# What a SnoaL-like domain asks of a small binder

## The target and its site

Q: What is the target, and what is being fitted to it?

A: The target is a SnoaL-like domain-containing protein from Actinomycetes. The binder is a 66-residue miniprotein that lays its four strands against the target.

Target sequence: MTDNIRDRVDLFLRVLEKYDFAAAQEMCTKKAVVWQNDGKKEQAIGERLDQFRSFVTTVDSIRYEVLRRFDAPDEVMQQHVLHLNMTDGSSNALNALLHFRFEDGLIDRIEEYVYPMPASGEAA

Starting binder sequence: MSLLEKILKKILGKEFKEYSLKKIYFKSGDDYLSALIAQNKSDPSKNYLLIKTYIDGKKEIEIFKN

Co-folded model of the target and the binder:
Amino acid sequence: MTDNIRDRVDLFLRVLEKYDFAAAQEMCTKKAVVWQNDGKKEQAIGERLDQFRSFVTTVDSIRYEVLRRFDAPDEVMQQHVLHLNMTDGSSNALNALLHFRFEDGLIDRIEEYVYPMPASGEAA
Amino acid sequence: MSLLEKILKKILGKEFKEYSLKKIYFKSGDDYLSALIAQNKSDPSKNYLLIKTYIDGKKEIEIFKN
């Protein structure tokens, strides 16, 4: 059970890395929502994936580097770095803490806390 | 006051009072993550994430900010 949802989170990340947003949405419940630390209200998963689709039009590739993952029944807490190779040739990175909640093997809620890559010497 | 709160207060000094705090604790077996999320009440673009993890007997602390 726990290994299964961990594999589901891995698959979700790989699907996003391939820009397969239809497959990503199929891994979520119909009522799934995403909340972010951006001061805005939570969004339906479809709206969030549409935003991500628009965002990656300027991104040649993305890669999730998972630093830590903790799991419990129907929940995964994950710390990762999202690496971005932009179409203009630049690179960027975002630190994130994510909480996944599952319902019947599907993602039902994601909470995202996203932070720019720290300046040199800030990370412990 | 928790360790992460003490660390943040040392970083922020007098400004510490101007941040709202959210605490997260997530346990998986014997391993755990504690996080402190702090957001400036007057400027939400100023925020911190402090993460303490305990994995296989090893403790690590990391600090991120916007």
């Amino acid at each position: 059970m726990t290994d299964n949802i961990r594999d589901r989170v891995d698959l979700f990340l790989r699907v996003l890395e391939k820009y397969d947003f239809a497959a990503a949405q199929e891994m979520c419940t119909k009522k799934a929502v995403v909340w972010q630390n951006d001061g805005k209200k939570e969004q339906a998963i479809g709206e969030r994936l549409d935003q991500f689709r628009s965002f990656v039009t300027t991104v040649d590739s993305i890669r999730y580097e998972v630093l830590r993952r903790f799991d419990a029944p129907d929940e995964v807490m994950q710390q990762h770095v999202l690496h971005l190779n932009m179409t203009d040739g630049s690179s960027n990175a975002l630190n994130a803490l994510l909480h996944f909640r599952f319902e019947d093997g599907l993602i039902d809620r994601i909470e995202e806390y996203v932070y720019p890559m720290p300046a040199s010497g800030e990370a412990a | 006051m928790s360790l992460l709160e003490k660390i943040l207060k040392k970083i922020l000094g007098k400004e510490f009072k101007e941040y709202s705090l959210k605490k997260i604790y997530f346990k998986s077996g014997d391993d755990y993550l504690s996080a402190l999320i702090a957001q400036n009440k007057s400027d939400p673009s100023k925020n911190y994430l402090l993460i303490k993890t305990y994995i296989d007997g090893k403790k690590e602390i990391e600090i991120f900010k916007n």

Q: What does the site look like?

A: It is mostly strand surface. Greasy and aromatic target residues (F70, M77, L97, Y113, Y115) are mixed with charged ones, notably R68 and E111. In the starting design, the binder's F26 and L33 cover the target's F70 and M77, its E60 and E62 pair with R68, and its K22 pairs with E111.

Q: How are the variants compared?

A: All of this is computation: the structures are predicted, and each outcome is judged from the modelled interface, not measured. Each variant is compared with the baseline, the best design so far. A variant predicted to be better becomes the new baseline; otherwise its substitutions are dropped.

## Binder strands 1 and 3, facing F70 and D71

Q: After F26Y and T53M, on strands 1 and 3, how well does this binder bind?

A: Probably far less well than before, so the baseline stays. F26 had rested on the target's F70, D71, A72, E75, V76 and M77, while T53 touched R68 and F70 and hydrogen-bonded to R68. The model finds no trustworthy placement for the variant, so its new contacts can't be read. Tyrosine's added hydroxyl may suit this greasy patch poorly, but the two substitutions are not separated.

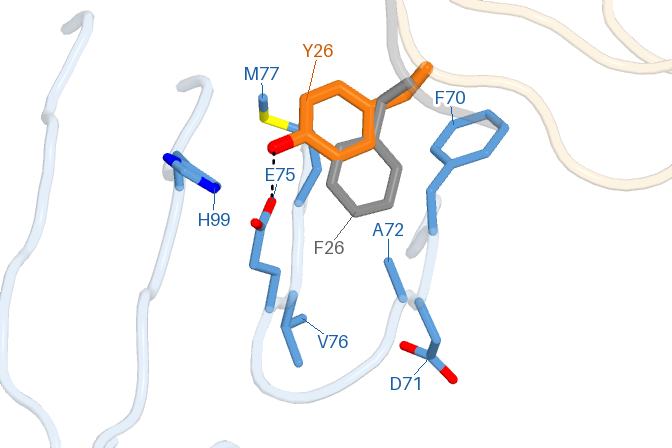
Close-up of F26Y, with the old side chain gray, the new one orange, and the target's F70, D71, A72, E75, V76, M77 and H99 blue. Dashes in these pictures mark polar contacts in a single prediction; some don't hold up in repeat predictions, and the text doesn't count them.

Q: Assume S28D, on strand 1, were introduced. Is binding to the target predicted to drop?

A: No, it's predicted to rise, and D28 joins the baseline. Both side chains touch the target's F70 and hydrogen-bond to the backbone of D71. The larger aspartate also touches D71 itself, despite the two like charges lying close together. These contacts alone don't settle why the change helps.

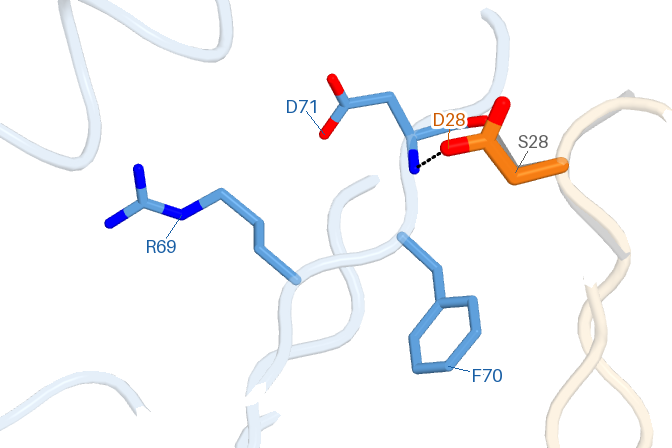
Close-up of S28D with the target's R69, F70 and D71.

## Binder strand 2, the loop after it, and the Y113 side

Q: Is binding better after I37F and D43N, on strand 2 and in the loop beyond, or not?

A: Better, and by a large predicted margin; both substitutions are carried forward. I37 touched only the target's Y113, whereas F37 reaches W35, N37 and Y113. Nearby, the binder's N47 gains hydrogen bonds to the target's N37, and L49 gains contact with Y113. Some strand 1 contacts with D71 and V76 are lost. Residue 43 has no steady target contact either way, so the aromatic ring at 37, among aromatic neighbors, is the likelier source of the gain, though the pair was not split.

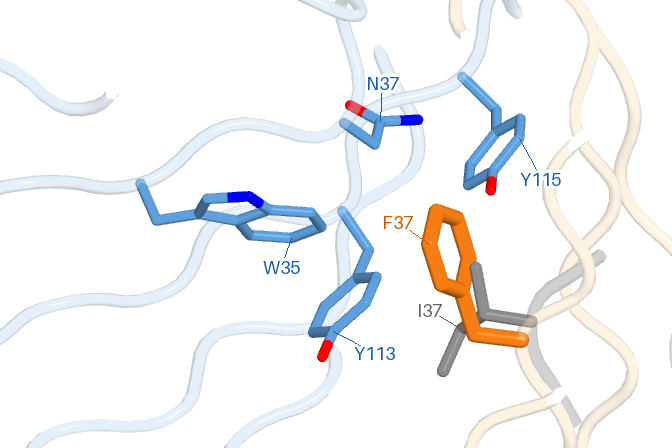
Close-up of I37F with the target's W35, N37, Y113 and Y115.

Q: Would you be able to tell me whether P44F and F64I, in the loop and on strand 4, damage the interface between this binder and the target?

A: Yes, binding likely suffers badly, and the baseline stays. P44 had touched the target's G39, and F64 had covered N95 and Y115. No reliable pose emerges for the variant, so the new contacts are unknown. Isoleucine has no ring to set against Y115, which may matter, but the bulky F44 could equally be at fault.

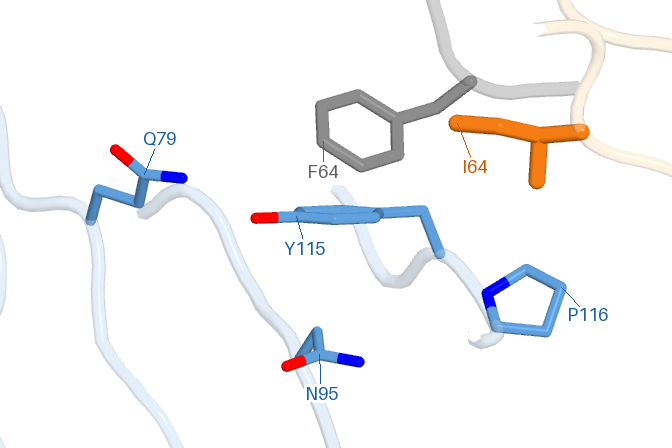
Close-up of F64I with the target's Q79, N95, Y115 and P116.

Q: May I ask whether the variant with Y25L and Y54E, on strands 1 and 3, binds the target less or more avidly than the baseline?

A: More avidly, by prediction, and both substitutions are kept. Neither position has a steady target contact before or after. What changes is next door: F26 regains contact with the target's D71 and V76, and D28 regains its hydrogen bond to the D71 backbone. An indirect effect through the binder's own shape is possible, but the contacts don't prove it.

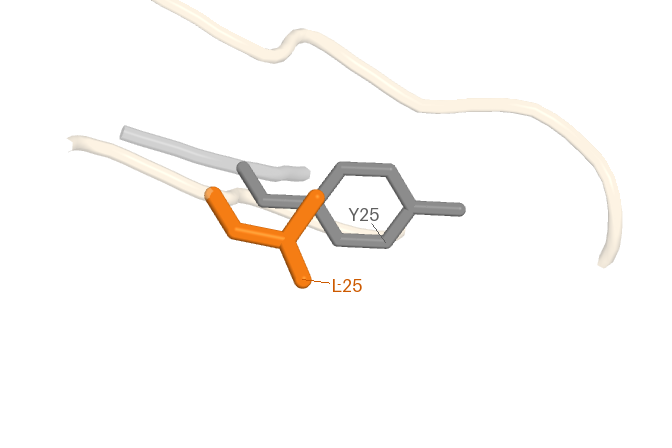
Close-up of Y25L, where no target residue is close enough to be drawn.

Q: After P44N and T53D, in the loop and on strand 3, how well does this binder bind?

A: Probably far less well than before; neither substitution is kept. N44 sits against the target's G39, where P44 made only slight contact with N37 and G39. D53 gains a salt bridge with R68 but loses T53's contact with F70. F26 also loses A72 and V76, and D28 loses its hydrogen bond to D71. R68 is already paired with the binder's E60 and E62, so another acid may add little, though the cause can't be pinned on either substitution.

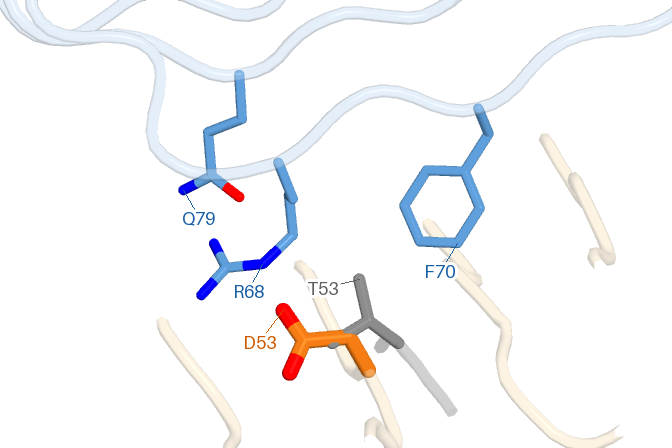
Close-up of T53D with the target's R68, F70 and Q79.

## The patch around F70 and M77

Q: Assume F26L and I55M, on strands 1 and 3, were introduced. Is binding to the target predicted to drop?

A: No, it's predicted to stay about level, so the baseline is unchanged. L26 keeps all of F26's contacts except V76, and M55 rests on the target's R68 and F70 just as I55 did. One greasy side chain stands in for another at both places, which probably explains the small effect.

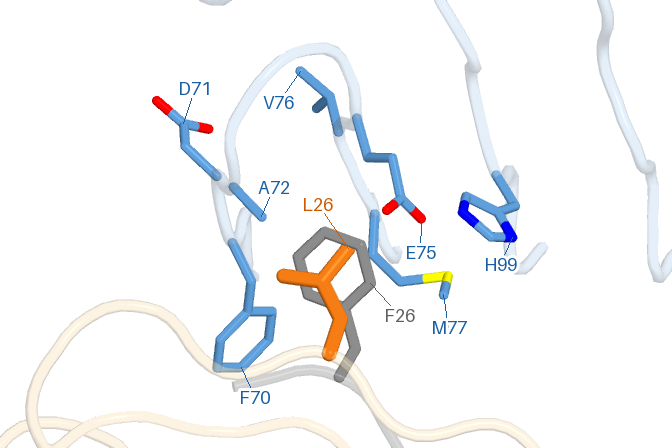
Close-up of F26L with the target's F70, D71, A72, E75, V76, M77 and H99.

Q: Is binding better after I55L and K65L, on strands 3 and 4, or not?

A: Not better; it is predicted to be about the same, and the baseline stays. L55 keeps I55's contacts with the target's R68 and F70. K65 only grazes Y115, and L65 does little more, adding a slight touch to P116. Position 55 again seems content with a greasy side chain of similar size.

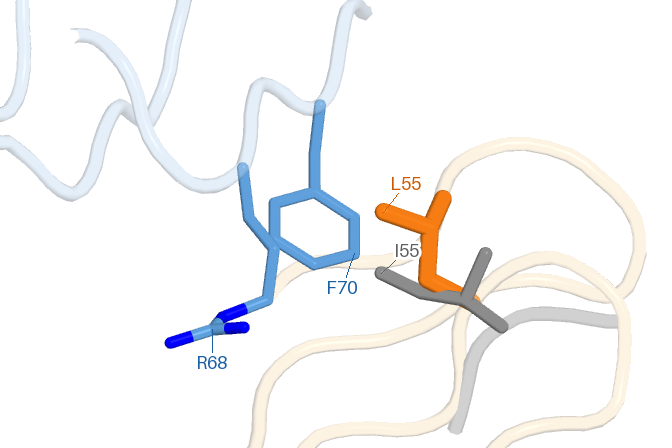
Close-up of I55L with the target's R68 and F70.

Q: Would you be able to tell me whether F26Y and L33Y, on strands 1 and 2, damage the interface between this binder and the target?

A: Yes, binding likely suffers severely, and the baseline holds. Y26 keeps only the target's F70 and M77, losing D71, A72, E75 and V76. Y33 gives up L33's contact with M77 and touches R68 instead, while keeping F70 and L97. D28 also loses its hydrogen bond to D71. Two added hydroxyls in a greasy area are a plausible cause, but their shares can't be told apart.

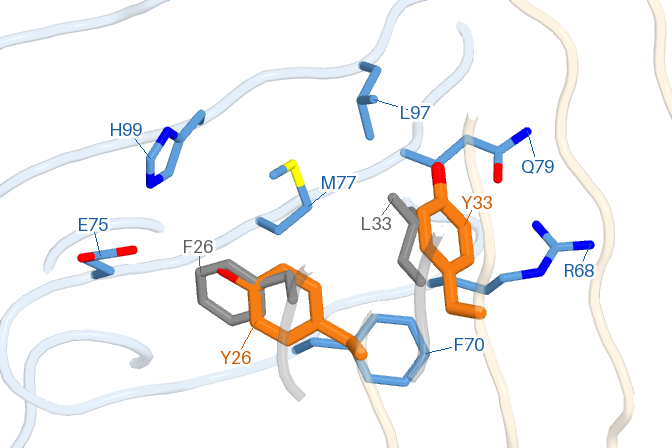
Close-up of F26Y and L33Y with the target's R68, F70, E75, M77, Q79, L97 and H99.

Q: May I ask whether the variant with F26A and F64Y, on strands 1 and 4, binds the target less or more avidly than the baseline?

A: About equally avidly, by prediction, so nothing is carried forward. A26 keeps only the target's F70 and M77, and D28 loses its contacts with D71. Y64 still covers N95 and Y115, as F64 did. The contacts don't explain why so much can be lost on strand 1 at so little cost; Y64 might compensate, but that is untested.

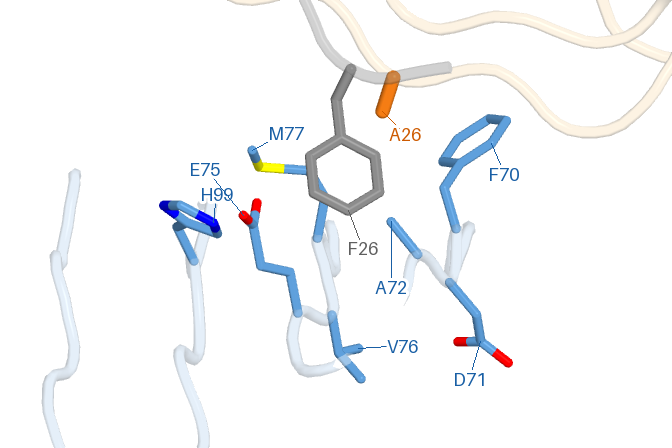
Close-up of F26A with the target's F70, D71, A72, E75, V76, M77 and H99.

Q: After F26I and Q39M, on strands 1 and 2, how well does this binder bind?

A: Probably less well than before, and the baseline stays. I26 loses only the target's D71, while M39 settles against N37 and G39, which Q39 merely grazed. Elsewhere, K22 loses its hydrogen bond to Y113 and comes near the like-charged R109, and N47 loses its hydrogen bonds to N37. Those lost polar links may outweigh the new greasy contact, whichever substitution is responsible.

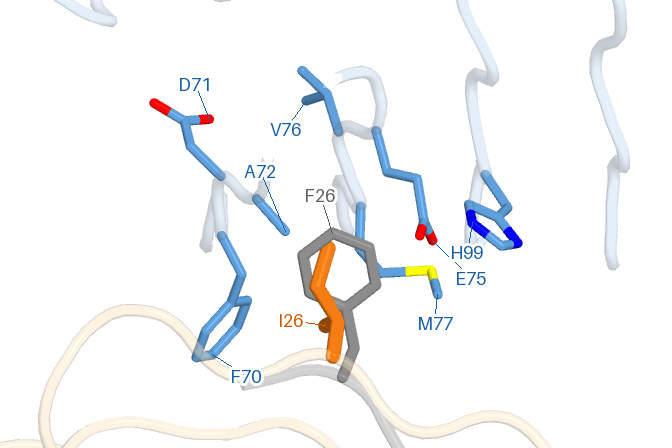
Close-up of F26I with the target's F70, D71, A72, E75, V76, M77 and H99.

## From D71 across to Y115

Q: Assume D28N and I51D, on strands 1 and 3, were introduced. Is binding to the target predicted to drop?

A: Yes, it's predicted to drop sharply, so both are discarded. In the baseline, D28 forms a salt bridge with the target's R6 as well as touching F70 and D71; N28 only grazes R6 and D71. I51 rested on L97, whereas D51 hydrogen-bonds to Q79. Uncharged asparagine can't replace the salt bridge, and an acid is a poor partner for L97, so either change could contribute.

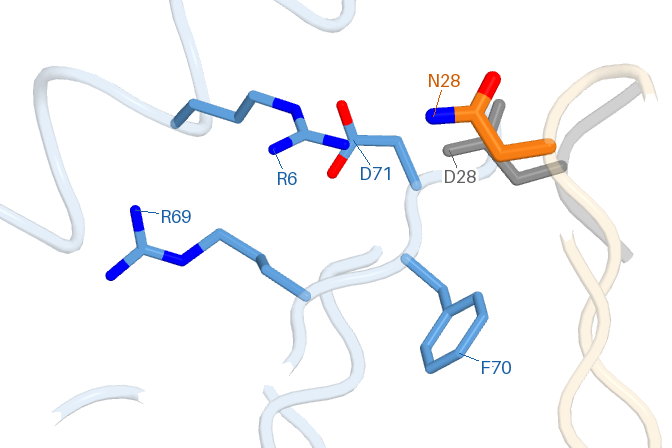
Close-up of D28N with the target's R6, R69, F70 and D71.

Q: Is binding better after F26L and N66W, on strand 1 and at the tail end, or not?

A: Not better; it's predicted to be worse, and the baseline stays. L26 keeps every target contact F26 had, and W66 adds P116 to N66's contact with Y115. Yet K22 loses its hydrogen bond to Y113, and N47 loses those to N37. Since F26L was also present in a variant that held level, bulky W66 is the likelier culprit, though this isn't isolated.

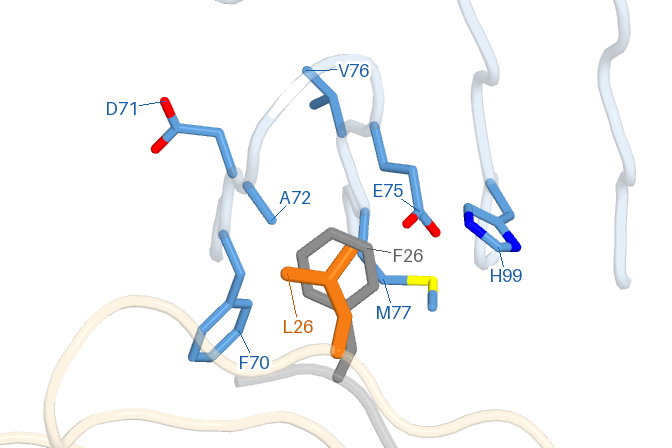
Close-up of F26L with the target's F70, D71, A72, E75, V76, M77 and H99.

Q: Would you be able to tell me whether L49D, on strand 3, damages the interface between this binder and the target?

A: Yes, binding likely suffers greatly, and the baseline is kept. L49 sits against the target's L97, Y113 and Y115. With D49, the model can't place the binder with confidence, so no new contacts can be read. This is a single substitution, and the likely reason is simple: a charged side chain replaces a greasy one among greasy and aromatic neighbors.

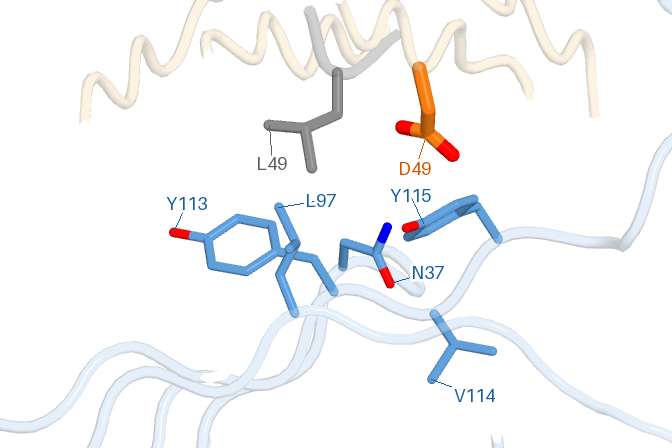
Close-up of L49D with the target's N37, L97, Y113, V114 and Y115.

Q: May I ask whether the F37M variant, changed on strand 2, binds the target less or more avidly than the baseline?

A: Less avidly, by prediction, so F37 remains. M37 still touches the target's W35 and Y113 but loses N37. As the only substitution, it suggests that the aromatic ring itself is worth having here, beyond mere greasiness.

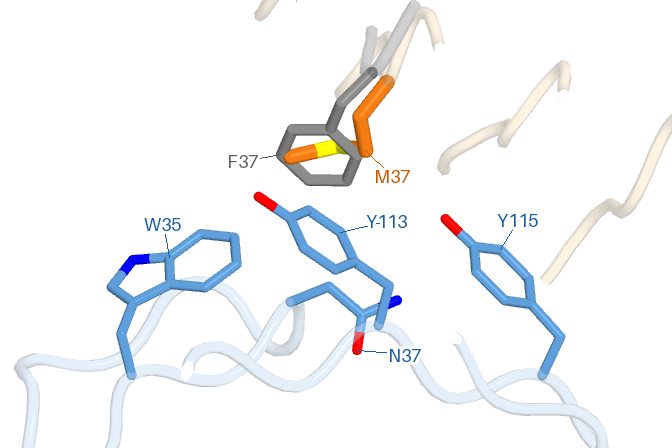
Close-up of F37M with the target's W35, N37, Y113 and Y115.

Q: After K22R, on strand 1, how well does this binder bind?

A: Probably about as well as before, so the baseline keeps K22. R22 retains the salt bridge with the target's E111 and the hydrogen bond to Y113, and adds contact with W35. Keeping the positive charge probably accounts for the level result; the extra contact brings no clear gain.

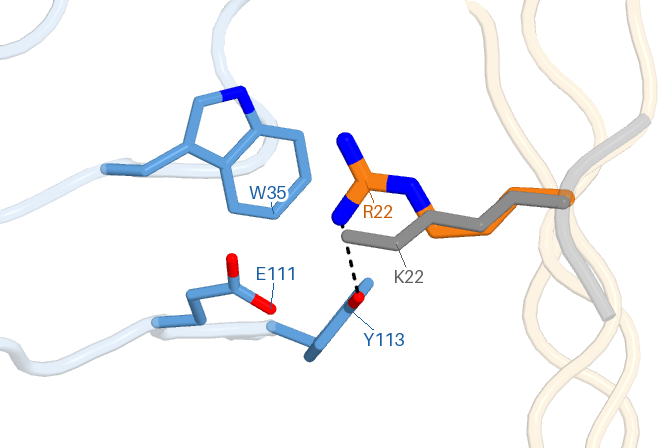
Close-up of K22R with the target's W35, E111 and Y113.

Q: Assume F26A and L33Y, on strands 1 and 2, were introduced. Is binding to the target predicted to drop?

A: Yes, it's predicted to drop steeply, and the baseline stands. A26 keeps only the target's F70, D28 loses its contacts with D71, and I51 loses L97. Y33 still touches F70, M77 and L97. Because F26A was tolerated alongside F64Y, suspicion falls on the polar hydroxyl of Y33, though the pairing leaves doubt.

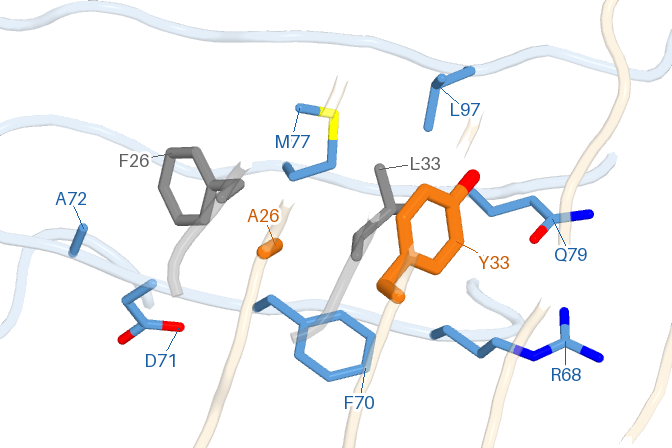
Close-up of F26A and L33Y with the target's R68, F70, D71, A72, M77, Q79 and L97.

## The whole interface

Q: Which design is the overall best?

A: It is the one carrying S28D, I37F, D43N, Y25L and Y54E, predicted to be far better than the starting design.

Final binder sequence: MSLLEKILKKILGKEFKEYSLKKILFKDGDDYLSALFAQNKSNPSKNYLLIKTEIDGKKEIEIFKN

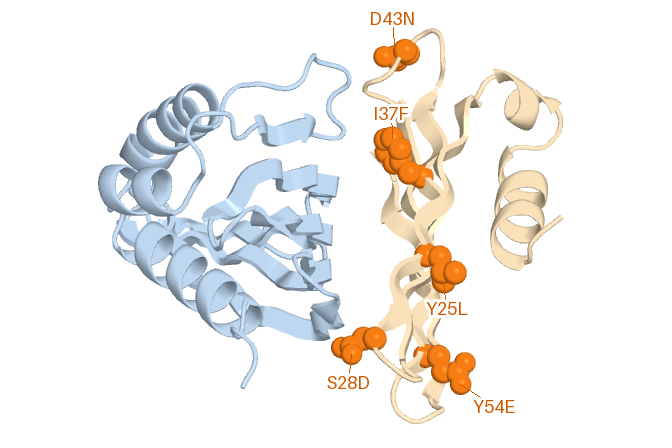
The whole final complex, target pale blue and binder pale orange, with the side chains that differ from the start as orange spheres.

Q: What does this target want from a binder?

A: The predictions favor an aromatic side chain at 37, beside the target's W35 and Y113; phenylalanine outdoes methionine there. They favor greasy side chains at 49 and probably 33, against L97 and its neighbors, and they speak against an acid at 49. Position 55 accepts isoleucine, leucine or methionine. Position 26 is more forgiving than its many contacts suggest, but tyrosine appears only in variants that fare badly.

Charge matters by place. A positive side chain suits 22, facing E111, and aspartate beats serine at 28, near R6. E60 and E62 already serve R68, and an acid at 53 shows no benefit. Bulk at 44 or 66 looks risky, though neither was tested alone. Finally, positions that never touch the target, such as 25 and 54, can still be worth changing.